# Side-chain replacements in a nanobody against an IS200/IS605 transposase

The target is an IS200/IS605 family transposase from Bacteroidota.

Target sequence: MTHCYTQLNLQIVFAVKYRATLIEDNFKHELYGYMAANINNRSHRCLIINGMPDHIHILLQMHPSESLSSLMQIIKGSSSRWINAKYCRQQNFKWQEGYSAFSYSQSQIPVVIRYIQNQEKHHQKQTFLEEHKTILNKFNIPYDPQG

Starting nanobody, numbered sequentially: EVQLVESGGGVVQPGGSLRLSCAASGFTFSSNNMYWYRQAAGIERELIASIFTDGSTYYVKSVKGRFTISRDNSENTMYLQMNSLRAEDTGLYYCAYAKYYILGSPLASDDDIAYWGQGTLVTVSS

Every structure and binding outcome here is computed rather than measured.

## 1. Lys99→Glu

In the binder's CDR3 loop, Lys99 forms a salt bridge with target Glu120 and lies against target His29. So, the Glu99 variant versus the running best: it is predicted to bind far more weakly. No reliable complex emerges, probably because an attractive charge pair becomes a repulsive one.

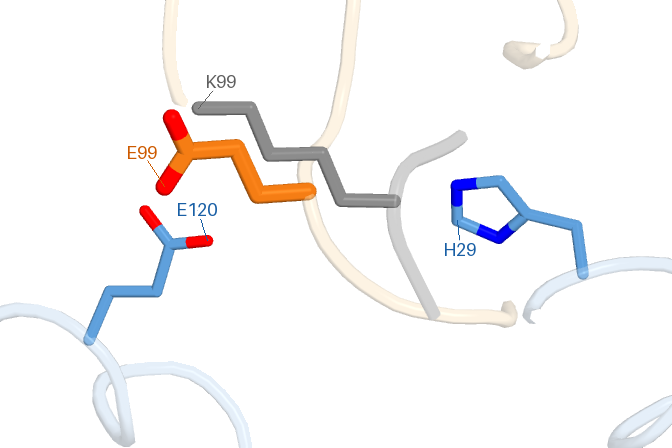
Lys99→Glu beside target His29 and Glu120, with the old side chain gray, the new one orange and target residues blue. Throughout, dashed lines are the polar contacts of just the one model drawn; the text counts only contacts that most of the models share.

## 2. Ala98→Thr

The backbone of binder Ala98 hydrogen-bonds to target His29. The Thr98 variant is one to drop, with weaker predicted binding. Its placement is uncertain, though a larger side chain may disturb the base of CDR3.

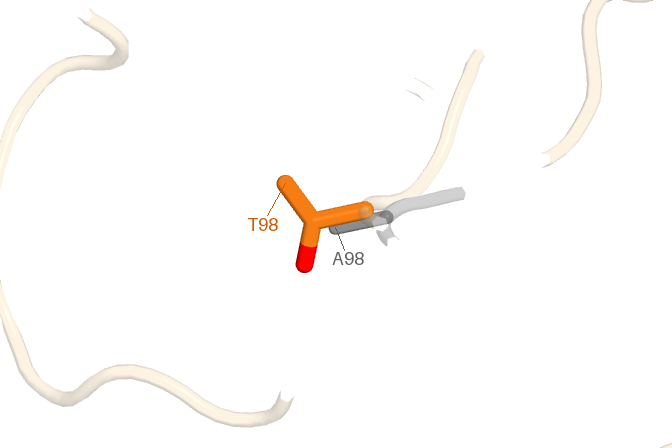
Ala98→Thr, with no target residue near enough to draw.

## 3. Ser31→Leu + Ala108→Met

Ser31, in CDR1, rests against target Gly33, while Ala108 in CDR3 grazes target Gln117. This pair seems to help predicted binding and becomes the running best. Leu31 additionally reaches target Tyr34, binder Leu103 gains packing against target Leu47, and Met108 finds no lasting partner. Added nonpolar contact plausibly helps, but neither replacement is tested alone.

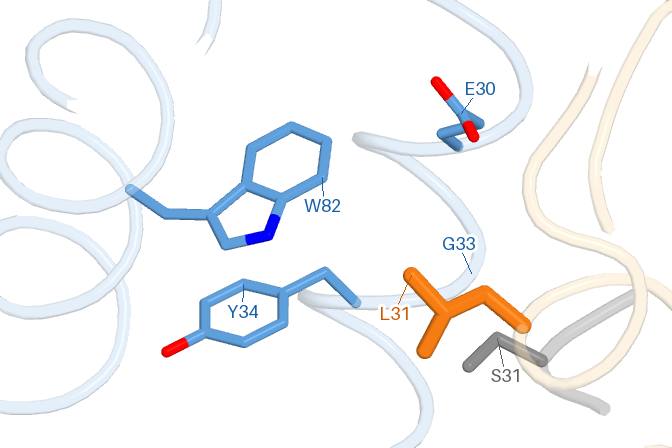
Ser31→Leu with target Glu30, Gly33, Tyr34 and Trp82.

## 4. Tyr97→Lys + Asp110→Ser

In CDR3, Tyr97 leans on target His29, and Asp110 has no consistent target contact. Put simply, this binder is predicted to stick about as before, so the running best stands. Lys97 keeps the His29 packing and adds a hydrogen bond, suggesting that a ring is not essential here.

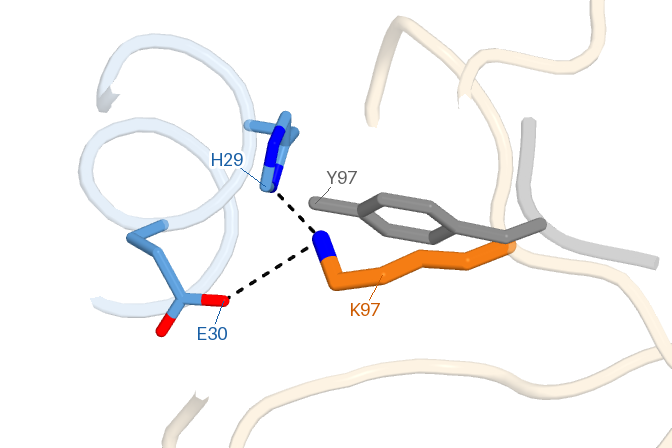
Tyr97→Lys with target His29 and Glu30.

## 5. Asn33→Ala + Leu103→Gly

Asn33 in CDR1 has no regular target partner. Leu103 in CDR3 sits against target Arg45 and Leu47, hydrogen-bonding to the latter backbone to backbone. Against the running best, this variant has far weaker modelled binding and no dependable pose. Glycine likely removes packing and loosens the backbone pairing, although Asn33 could matter for the nanobody's own shape.

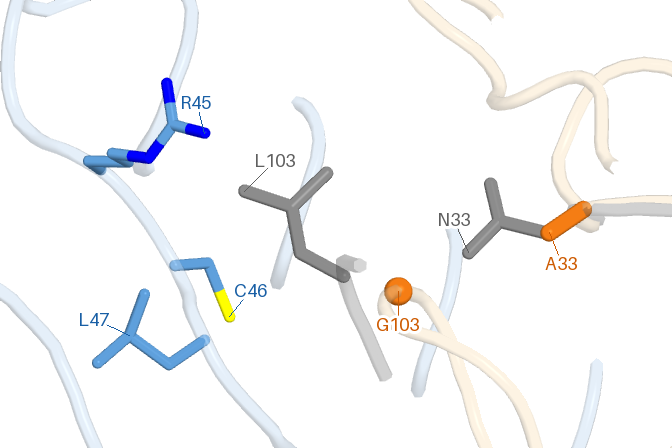
Asn33→Ala + Leu103→Gly laid onto the earlier pose, with target Arg45, Cys46 and Leu47.

## 6. Tyr97→Lys + Tyr100→Pro

Binder Tyr97 touches target His29, while Tyr100 in CDR3 meets target Ile48, Asn50 and Gln117, hydrogen-bonding to the last. This variant is a drop: predicted binding is far worse, with no convincing pose. Since design 4 tolerates Lys97, suspicion falls on proline, which removes the aromatic ring and constrains the backbone.

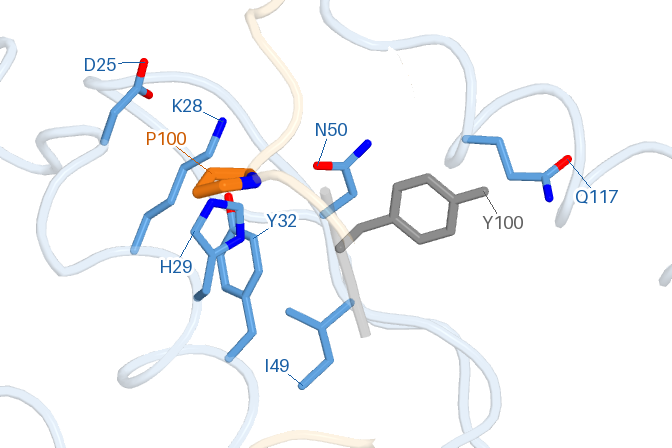
Tyr100→Pro overlaid on the earlier pose, near target Ile49, Asn50 and Gln117.

## 7. Tyr100→Glu + Leu107→Val

Binder Tyr100 bridges a target strand and the helix bearing Gln117; binder Leu107 only brushes target Ile113 and Gln117. These replacements seem to hurt predicted binding badly. The complex is unresolved, but glutamate would offer less packing surface than tyrosine, and its charge is costly to bury.

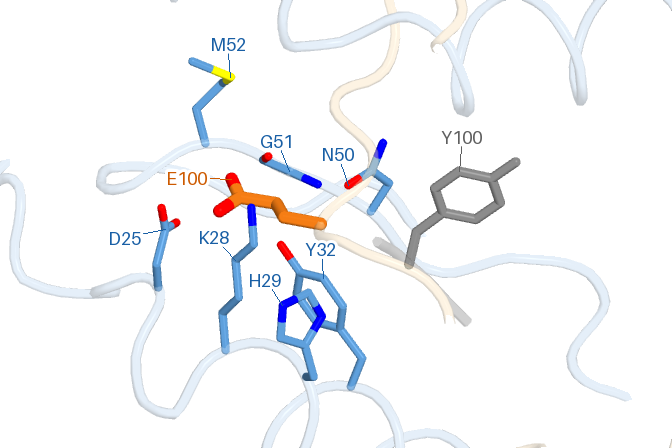
Tyr100→Glu overlaid on the earlier pose, near target Lys28, Tyr32 and Asn50.

## 8. Met108→Ala + Asp110→Val

Neither of these CDR3 residues holds a steady contact with the target. Put simply, the pair is expected to make the binder stick more tightly, and both replacements carry forward. The restored Ala108 grazes target Gln117, while Val110 finds no stable partner. Binder Pro106 gains a backbone hydrogen bond to Gln117, and binder Leu103 loses its packing on target Leu47. The benefit may therefore be indirect, through loop shape.

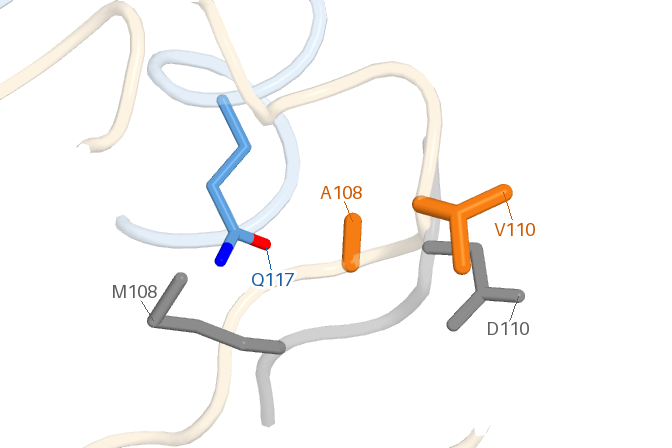
Met108→Ala + Asp110→Val with target Gln117.

## 9. Tyr100→Glu + Leu103→Gly

Binder Tyr100 contacts target Ile48, Asn50 and Gln117; binder Leu103 touches target Arg45 and pairs with the backbone of Leu47. So, this variant versus the running best: computed binding is far weaker. No trustworthy pose appears, consistent with losing two supports along the target strand, though their separate costs are unknown.

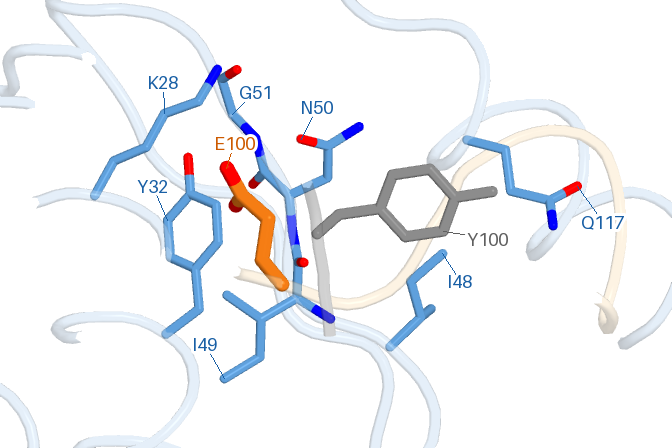
Tyr100→Glu laid onto the earlier pose, near target Ile48, Asn50 and Gln117.

## 10. Ile102→Gly + Leu103→Gly

Binder Ile102 rests on target Ile48 and Gln117, and its neighbour Leu103 on target Arg45. The double-glycine variant is dropped, as it is predicted to bind far worse. It cannot be placed reliably. Adjacent glycines probably strip away hydrophobic surface and make the loop harder to order.

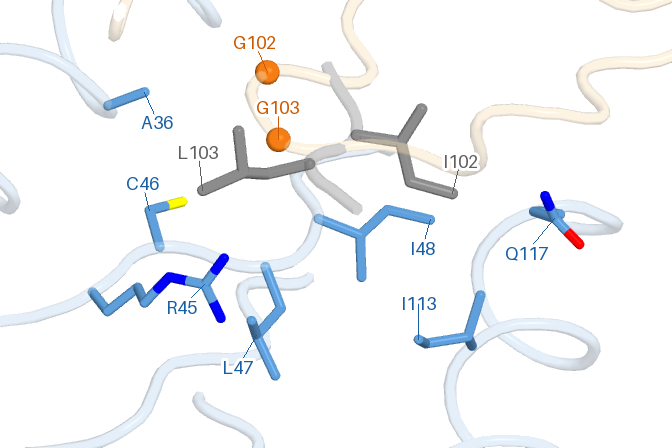
Ile102→Gly + Leu103→Gly overlaid on the earlier pose, near target Arg45, Leu47, Ile48 and Gln117.

## 11. Tyr100→Arg + Pro106→Trp

Both binder residues hydrogen-bond to target Gln117, Pro106 through its backbone. The pair seems to hurt modelled binding severely, leaving no clear pose. Arginine may fit tyrosine's site poorly, or exchanging rigid proline for bulky tryptophan may reshape the loop.

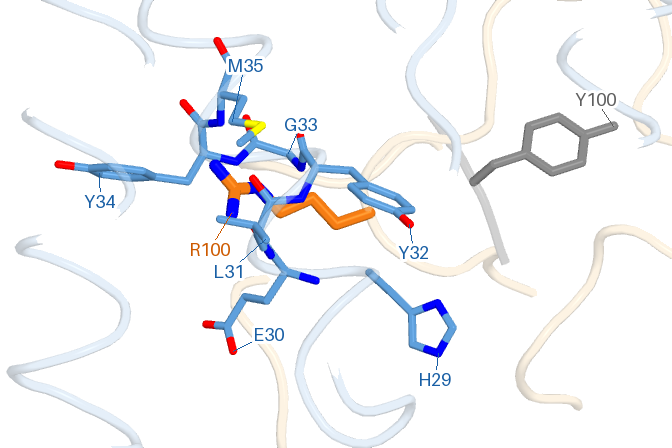
Tyr100→Arg laid onto the earlier pose, near target His29, Tyr32 and Gly33.

## 12. Asn32→Met

Asn32 in CDR1 only skims target His29. Put simply, methionine is predicted to make this binder stick far more tightly, and it joins the running best. Met32 packs against target His29 and Glu30. Binder Leu31 also reaches Glu30, and binder Thr28 gains a hydrogen bond to target Lys86, though binder Ile102 loses target Gln117. The longer, flexible, nonpolar side chain probably seats CDR1 more snugly on the helix.

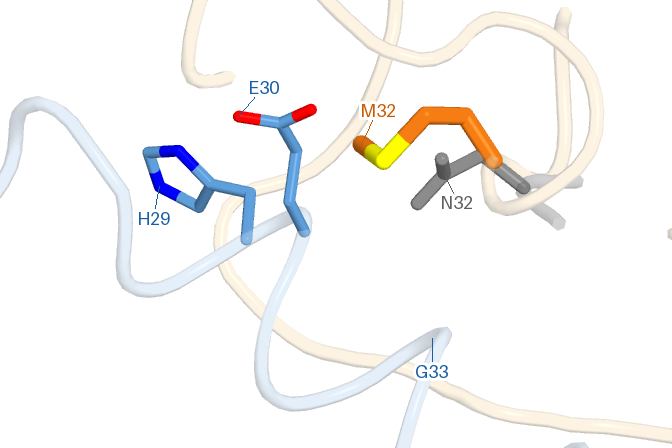
Asn32→Met with target His29, Glu30 and Gly33.

## 13. Ile102→Trp + Ala114→Ser

In CDR3, Ile102 touches target Ile48, and Ala114 touches target His29. Compared with the running best, the variant is expected to bind far more weakly. Yet Trp102 spreads over target Leu47, Ile48 and Ile113, and Ser114 adds a hydrogen bond to His29. Binder Pro106 loses its bond to target Gln117, hinting at a displaced loop, but the contacts do not readily explain so large a loss.

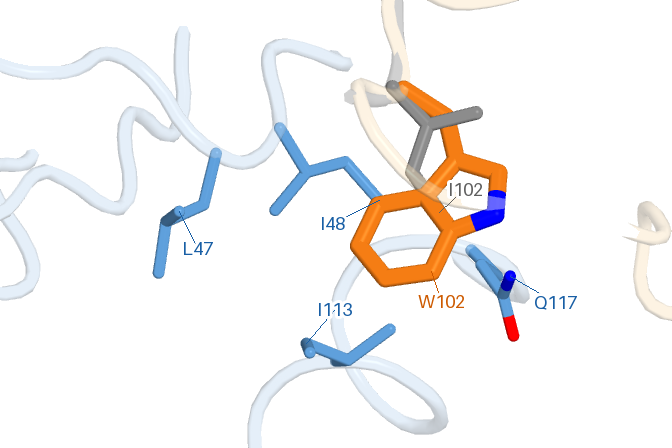
Ile102→Trp with target Leu47, Ile48, Ile113 and Gln117.

## 14. Leu31→Phe + Ser105→Leu

Binder Leu31 covers target Glu30, Gly33 and Tyr34; Ser105 in CDR3 grazes target Ile113. This variant brings no real gain or loss in predicted binding and is set aside. Phe31 trades Glu30 for target Trp82, while Leu105 remains peripheral. The new aromatic contact may be offset by contacts lost at binder Met32, Tyr101 and Pro106.

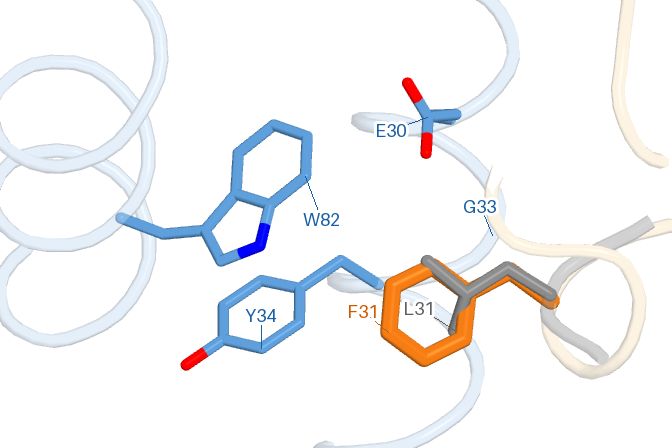
Leu31→Phe with target Glu30, Gly33, Tyr34 and Trp82.

## 15. Tyr97→Asn + Tyr100→Gln

Binder Tyr97 lies against target His29, and binder Tyr100 against target Ile48, Asn50 and Gln117. These replacements seem to hurt computed binding greatly. Asn97 no longer holds His29, while Gln100 loses Ile48 and the hydrogen bond to Gln117. The smaller amides apparently cannot cover the surface that the rings do.

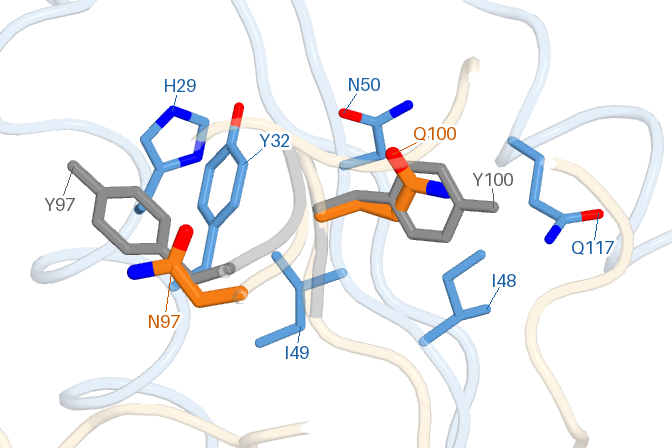
Tyr97→Asn + Tyr100→Gln with target His29, Ile48, Asn50 and Gln117.

## 16. Leu31→Tyr + Ala98→Tyr

Binder Leu31 sits on target Glu30, Gly33 and Tyr34, while binder Ala98 now scarcely meets target His29. Put simply, this binder is predicted to stick far less tightly. Tyr31 adds target Trp82 and Tyr98 gains nothing, while binder Met32 loses Glu30 and binder Pro106 loses its hydrogen bond. With a ring tolerated at 31 in design 14 and threonine unfavourable at 98, bulk at 98 is the likelier cause.

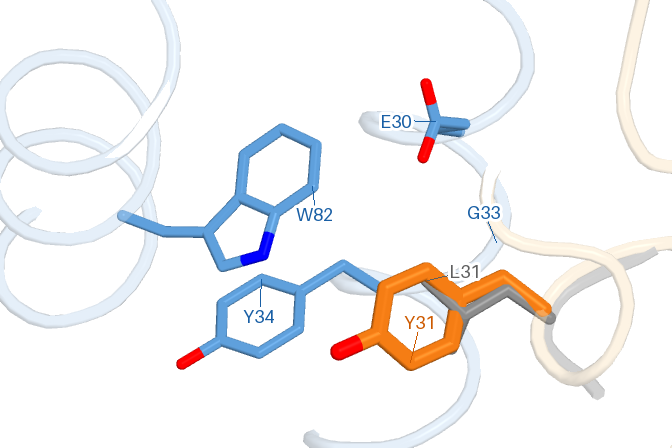
Leu31→Tyr with target Glu30, Gly33, Tyr34 and Trp82.

## What the target wants from a binder

Design 12 is the best overall, with far better predicted binding than the start and a confidently modelled interface. It carries Ser31→Leu + Asn32→Met + Asp110→Val.

Final sequence: EVQLVESGGGVVQPGGSLRLSCAASGFTFSLMNMYWYRQAAGIERELIASIFTDGSTYYVKSVKGRFTISRDNSENTMYLQMNSLRAEDTGLYYCAYAKYYILGSPLASVDDIAYWGQGTLVTVSS

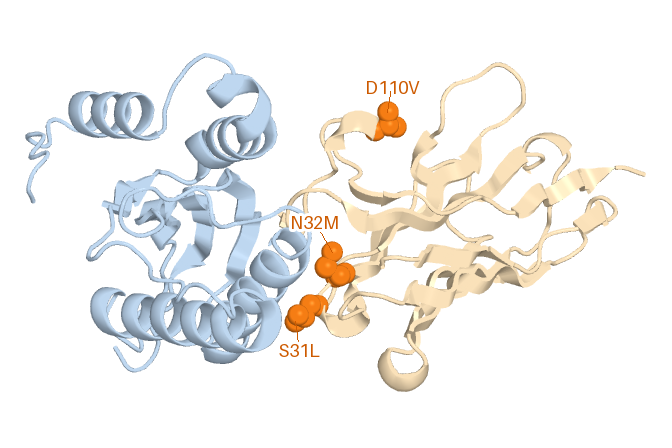
The final complex, with the target pale blue, the binder pale orange and side chains that differ from the start as orange spheres.

The predictions favor nonpolar CDR1 side chains against the target helix spanning His29 to Tyr34. Methionine at 32 has the clearest support, with leucine at 31 beside it.

In CDR3, they favor positive Lys99 opposite target Glu120, aromatic Tyr100 reaching target Ile48 and Gln117, and aliphatic Ile102 and Leu103 along the target strand. Binder Tyr101, never varied, and Leu103 pair with the backbones of target Ile49 and Leu47. Position 98 seems best kept small, and 97 long enough to reach target His29.

The predictions argue against a negative charge at 99 and, from paired replacements only, against losing Tyr100, glycine at 102 or 103, and tryptophan at 102. Extra contacts alone do not ensure better modelled binding.